# Designing a minibinder for a condensin subunit 1 domain protein

The target is the condensin complex subunit 1 C-terminal domain-containing protein from Salmoninae, or possibly one domain of it.

Target sequence: MYACGAHDLGLNFINELIVRFCHCPKWVGRQAFAFICQAIVEEDCMPMDQFAQHLLPSLLSLSSDPVANVRVLVAKALRQSVMEKAYFKEPGSAYSDELEETVMALQADKDRDSHGISSDA

Starting binder sequence: SRRRRRRRLRALRRFMIFQLRELYRLLRRIAEAEDDDDDDEDGGSERDEARRRIRKLLKVIRRWLDFLEQVVEDDDDDDDDDAFAAL

This is the structural model for those sequences.
Amino acid sequence: MYACGAHDLGLNFINELIVRFCHCPKWVGRQAFAFICQAIVEEDCMPMDQFAQHLLPSLLSLSSDPVANVRVLVAKALRQSVMEKAYFKEPGSAYSDELEETVMALQADKDRDSHGISSDA
Amino acid sequence: SRRRRRRRLRALRRFMIFQLRELYRLLRRIAEAEDDDDDDEDGGSERDEARRRIRKLLKVIRRWLDFLEQVVEDDDDDDDDDAFAAL
């Protein structure tokens, strides 16, 4: 006899989120993945250890996406939301060095791309 | 050309709305399944926390859907090529 557990319901949602958005052939879907990850982190929609295990690797994989608009949103999600969480600020965190390296690489990329998507254009 | 770019952007927004609606429906079914059946008190606080998290995410997705749907409606009404429809 099975027990209805809330933990398994999150894994189905996470799989759908990754398949539909992170691996979307259209860049707007990949951009939406970064937006949704940022919302999950800012609204505390899942524990940060679960986010780090199930979503953060996919978010980091988009840091080298060929479309600059995707990379910009990944950088924003990391800097403004993920790295602000206490779980990721702890010096012994398994991810803190990787996160900082990724954000640094993304900021160097943004500087080279000096004509990022502006609201003035 | 600008018109071709506008049409592609509009199509991309509608694609996004569809994908977000599908995600919203899945999450809503998960939330309803958690509400329904619980004939006891054990583990209630963990389930309450999971339910709260799911509702927060539903609210975020709904706000983004509302924003995108508003933008698409405005673009559909302002089609420059059909100037005779500008009334």

All structures and outcomes here are computed predictions about the binding interface, not measurements.

## 1. M16L + A85L

M16, in the binder's first helix, rests against target V28 and A32. Binder A85, in the C-terminal tail, has no lasting contact with the target. With leucine at both positions, the design scores far above the start and becomes the best design so far.

L16 only grazes target F21, V28 and A32, while L85 reaches V28 and binder L12 gains target K26. The tail leucine may help bury the hydrophobic V28, or the less flexible side chain at 16 may suit the helix's fit. Neither mutation is tested alone, so the credit cannot be assigned.

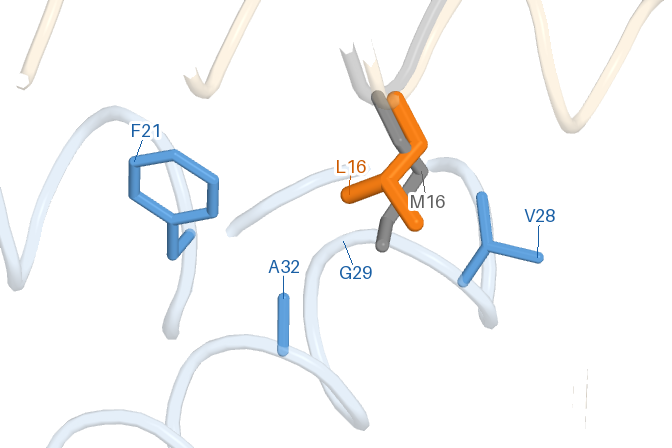
M16L with target F21, V28, G29 and A32; in the close-ups, the old side chain is gray, the new one orange and the target's residues blue. Each close-up shows one of several predicted models, with close polar atoms joined by dashes; the discussion ignores those that don't recur across predictions.

## 2. L26S

Binder L26, in the first helix, lies against target F13 and E16. Replacing it with serine is predicted to be harmless but no improvement, so leucine stays.

S26 still touches F13 and forms a hydrogen bond to E16, while binder W64 loses target I36. At this boundary between an aromatic ring and an acid, a polar bond may compensate for reduced hydrophobic surface.

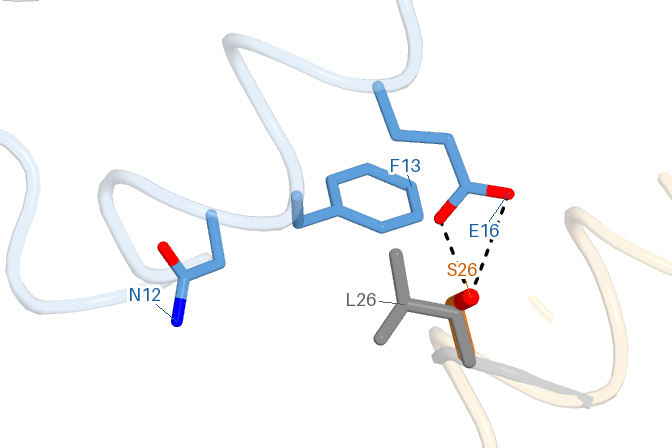
L26S beside target N12, F13 and E16.

## 3. L23F

L23 projects from the binder's first helix toward target F13, L17 and F21. The phenylalanine variant is a better predicted binder, and L23F is carried forward with M16L and A85L.

F23 keeps those partners and adds target E16. The larger ring probably fills this hydrophobic patch, flanked by aromatic residues, more completely. Other contacts shift too: binder F15 gains target V28, and binder I30 gains L9 and N12. The losses include a salt bridge from binder R53 to target D8.

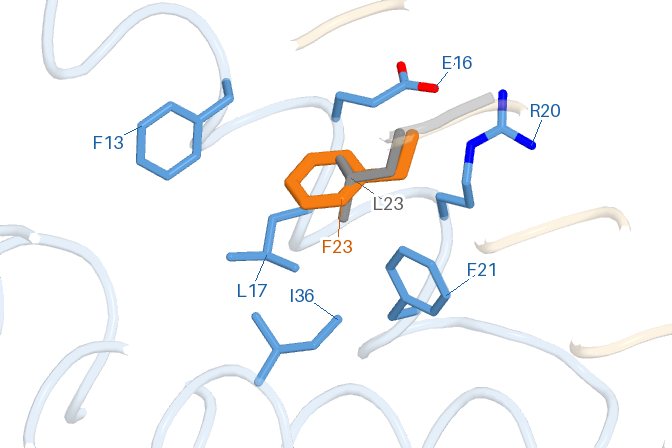
L23F among target F13, E16, L17, R20, F21 and I36.

## 4. A86Y

Binder A86 sits in the tail and makes no consistent target contact. With tyrosine here, the design ranks about level with the best design so far, and the mutation is not kept.

Y86 finds no steady partner either. A large ring presumably offers little when nothing holds it against the target.

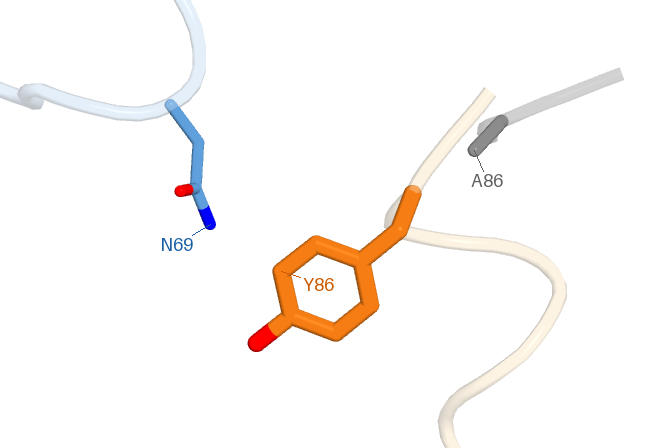
A86Y, shown with target N69.

## 5. F15W + R53F

F15, in the binder's first helix, touches target C24, K26 and V28. R53, in its second helix, lies along the target loop residues C45 and P47. This pair of mutations scores far below the best design so far and is discarded.

W15 keeps the same partners, whereas F53 leaves P47 and meets target F13, C45 and M46. Elsewhere, binder Q19 and E22 lose their contacts with target R20, including the Q19 hydrogen bond. The new rings may shift the binder enough to disrupt that polar patch, though this design cannot separate their effects.

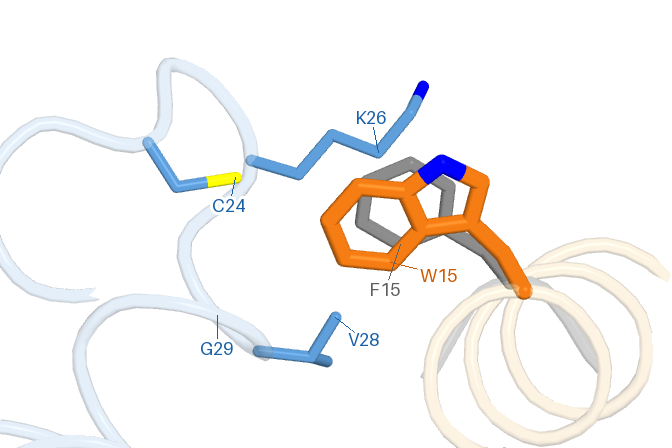
F15W next to target C24, K26, V28 and G29.

## 6. L12K + R53M

Binder L12, early in the first helix, contacts target W27 and V28, while binder R53 contacts C45 and P47. Together, the mutations are predicted to be very harmful, and neither is kept.

K12 still reaches W27 and V28, but brings a charge to a hydrophobic surface near the target's positive K26. M53 touches only M46. Binder R63 gains a salt bridge to target E43, while other contacts lapse, including binder F15 with target V28. Either the added charge or the loss of arginine could be responsible.

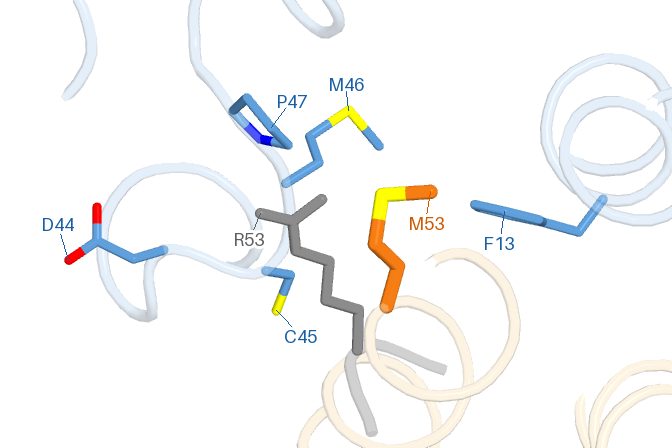
R53M near target F13, D44, C45, M46 and P47.

## 7. L12G + K56H

Binder L12 covers target W27 and V28, and K56, in the binder's second helix, brushes target E43, D44 and C45. The double mutant ranks far worse and is set aside.

G12 retains only a faint contact with V28, and H56 only a faint one with E43. Glycine removes a hydrophobic side chain and tends to destabilize helices, while histidine gives up most of the positive charge beside two target acids. Both are plausible costs.

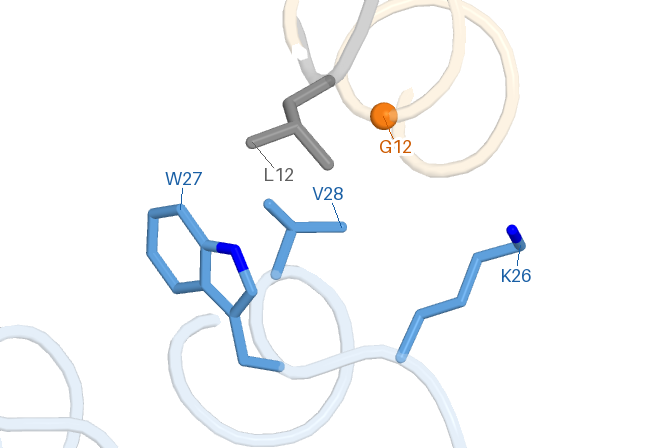
L12G with target K26, W27 and V28.

## 8. R53F

This design changes only binder R53, the neighbor of target C45 and P47. It is a poorer predicted binder than the best design so far, so arginine remains.

F53 again trades P47 for target F13 and M46 while keeping C45. Binder F23 loses target F13, and binder I30 loses N12. The new ring may disturb the first helix's fit around F13, and it also removes a positive charge from a generally acidic region.

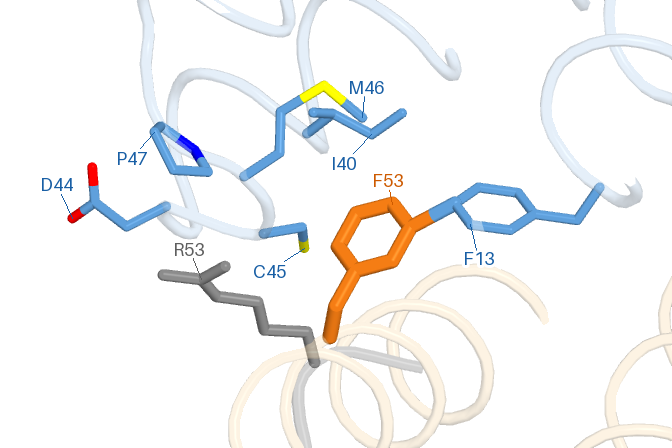
R53F beside target F13, I40, D44, C45, M46 and P47.

## 9. F15W

Here the only mutation is at binder F15, whose ring meets target C24, K26 and V28. Tryptophan scores below phenylalanine and is not adopted.

W15 keeps these contacts and adds target G29, but binder E22 loses target R20 and binder L26 loses F13. The bulkier ring may nudge the helix out of place farther along. Both mutations of design 5 are thus predicted to be harmful alone, and more so together.

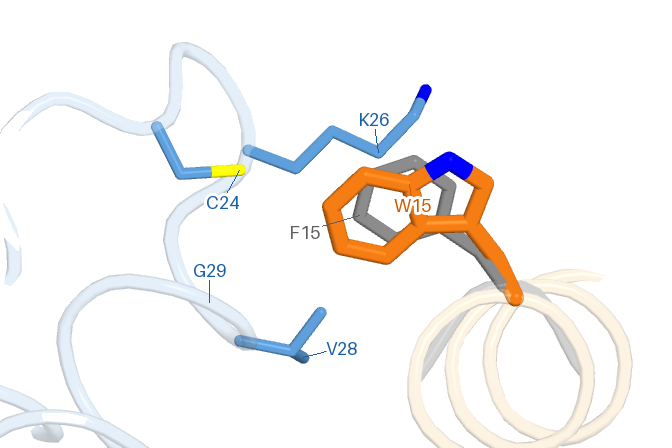
F15W against target C24, K26, V28 and G29.

## 10. F15W + R53N

Binder F15, which touches target C24, K26 and V28, again becomes tryptophan, while R53, beside target C45 and P47, becomes asparagine. The result ranks worse than the best design so far, which stays unchanged.

W15 again adds G29, with the same losses at target R20 and F13. The short N53 reaches C45 but not P47. Since F15W alone gives a similar outcome, asparagine offers no rescue, and any cost of its own is unclear.

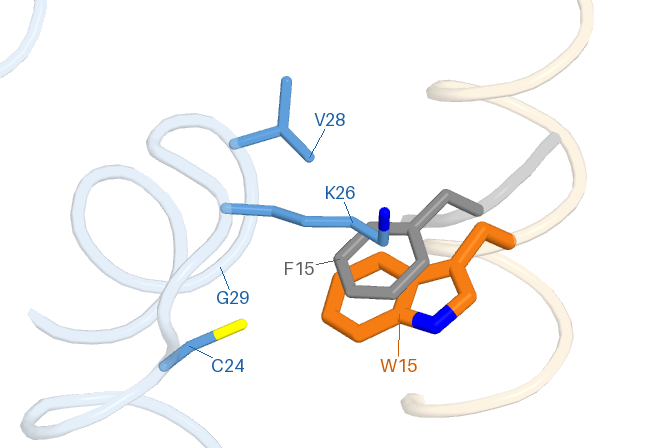
F15W, as modelled in this design, with target C24, K26, V28 and G29.

## 11. F15V

Valine puts a smaller side chain where binder F15 spans target C24, K26 and V28. The mutation is predicted to be harmful and is dropped.

V15 just skims K26, and binder I30 loses target N12 and F13. Valine is probably too short to cover the site, and its branching near the backbone suits helices poorly. With both larger and smaller residues faring worse, phenylalanine appears well matched in size.

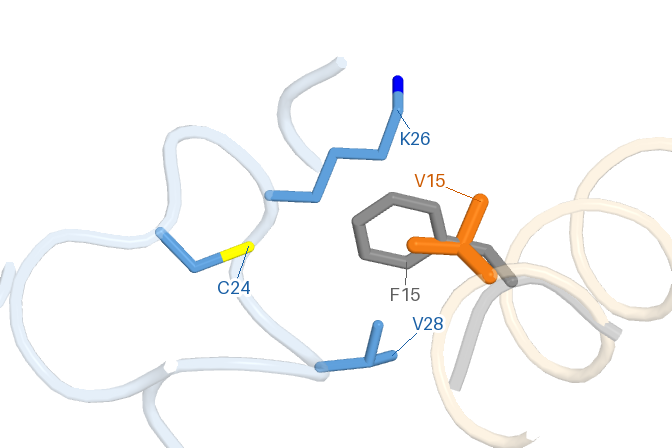
F15V near target C24, K26 and V28.

## 12. R5N

R5, near the start of the binder's first helix, has no stable target contact. Asparagine leaves the ranking essentially unchanged and is not carried forward.

N5 also stays free of steady contacts, so this position probably contributes little to the interface.

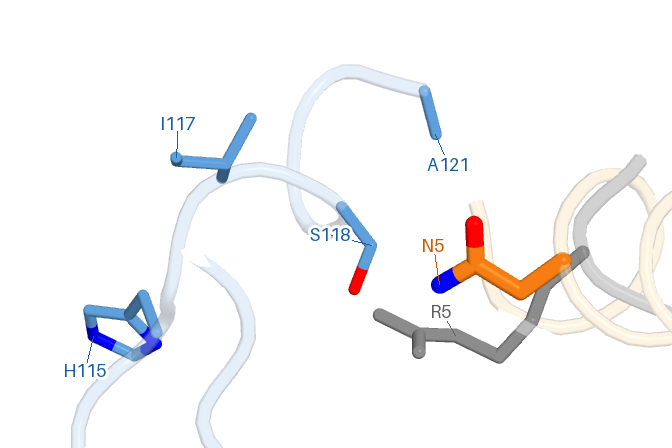
R5N, shown with target H115, I117, S118 and A121.

## 13. L20Y

Binder L20, midway along the first helix, leans on target F21. The tyrosine design scores about the same as the best design so far, and leucine is retained.

Y20 keeps F21 and extends to target A32 and I36. Binder W64 gains target A39, but binder V60 loses it, I61 loses target I36, and L12 loses target W27. The ring seems to redistribute the packing without improving it overall.

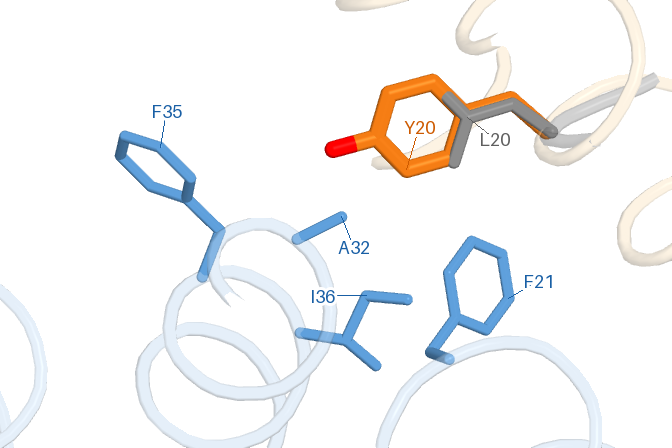
L20Y among target F21, A32, F35 and I36.

## 14. E34R

E34, at the far end of the binder's first helix, touches target L9. Reversing its charge is predicted to be harmless, with no gain, so the mutation is not kept.

R34 has no lasting target contact. The original contact with L9 is likely peripheral and worth little.

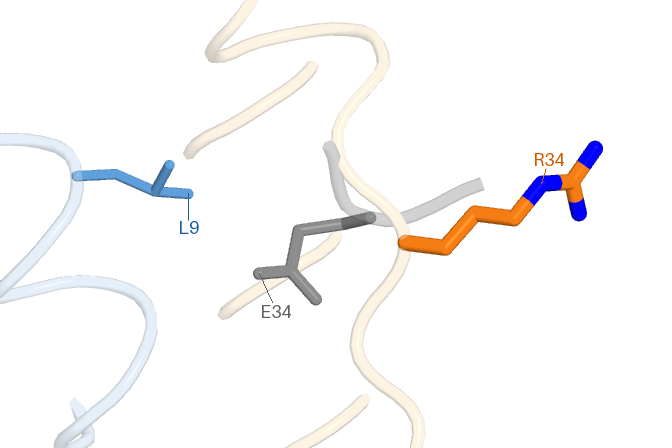
E34R with target L9.

## 15. I54L + L57W

Both positions lie in the binder's second helix. I54 lightly touches target L9 and F13, and L57 nestles against target F13, I40 and C45. The double mutant is a far poorer predicted binder and is discarded.

L54 loses steady contact with the target. W57 keeps the leucine's partners and adds a hydrogen bond to the C45 backbone, but the binder now sits in a different pose. Tryptophan may be too large for the original arrangement, although a contribution from I54L cannot be excluded.

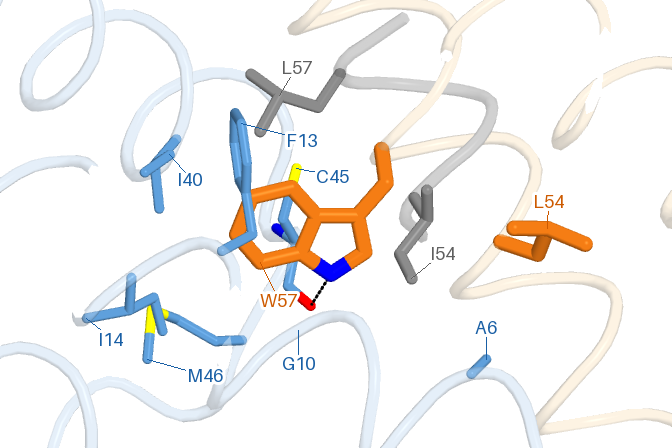
L57W and I54L with target A6, G10, F13, I14, I40, C45 and M46.

## 16. L12Y + I30A

These positions lie toward opposite ends of the binder's first helix, L12 against target W27 and V28, and I30 against L9, N12 and F13. The design ranks worse, and neither mutation is kept.

Y12 preserves its position's contacts, whereas A30 no longer holds any. Lost hydrophobic packing at 30 is a plausible cause, but the tyrosine may also carry a cost.

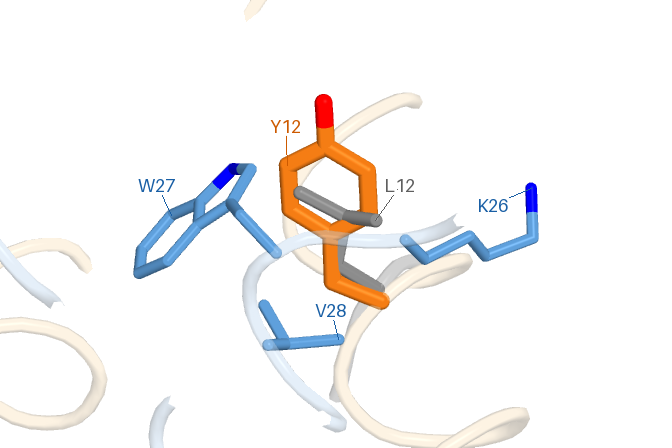
L12Y beside target K26, W27 and V28.

## The final design

The best design overall is design 3, which carries M16L, L23F and A85L. It scores far above the start, and its interface is predicted with confidence.

Final binder sequence: SRRRRRRRLRALRRFLIFQLREFYRLLRRIAEAEDDDDDDEDGGSERDEARRRIRKLLKVIRRWLDFLEQVVEDDDDDDDDDAFLAL

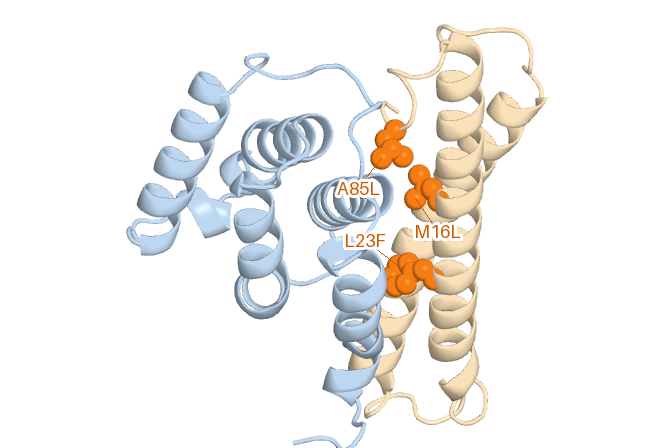
The final complex, with the target pale blue, the binder pale orange and the side chains that differ from the start as orange spheres.

## What the target wants from a binder

The predictions favor two helices presenting well-fitted hydrophobic side chains. On the binder's first helix, phenylalanine is preferred at 23, against target F13, L17 and F21, and at 15, against C24, K26 and V28. Binder L12 covers target W27 and V28, while L27 and I30 meet target F13. Binder Q19 and E22 provide polar partners for target R20. Leucines at binder 16 and 85 are favored as a pair, although neither is a prominent contact in the final model.

On the binder's second helix, the predictions favor keeping arginine at 53, beside target C45 and P47, and leucine at 57, against F13, I40 and C45. Binder V60, I61 and W64 cover the target helix from A32 to E43, though their alternatives are untested. Binder positions 5, 20, 26, 34 and 86 tolerate the substitutions tried, without gain.

The predictions argue against tryptophan or valine at binder 15 and phenylalanine at 53. Replacing L12, shortening I30 and enlarging L57 also call for caution, with evidence only from paired mutations. Above all, they favor side chains that fill a site while preserving the contacts around it.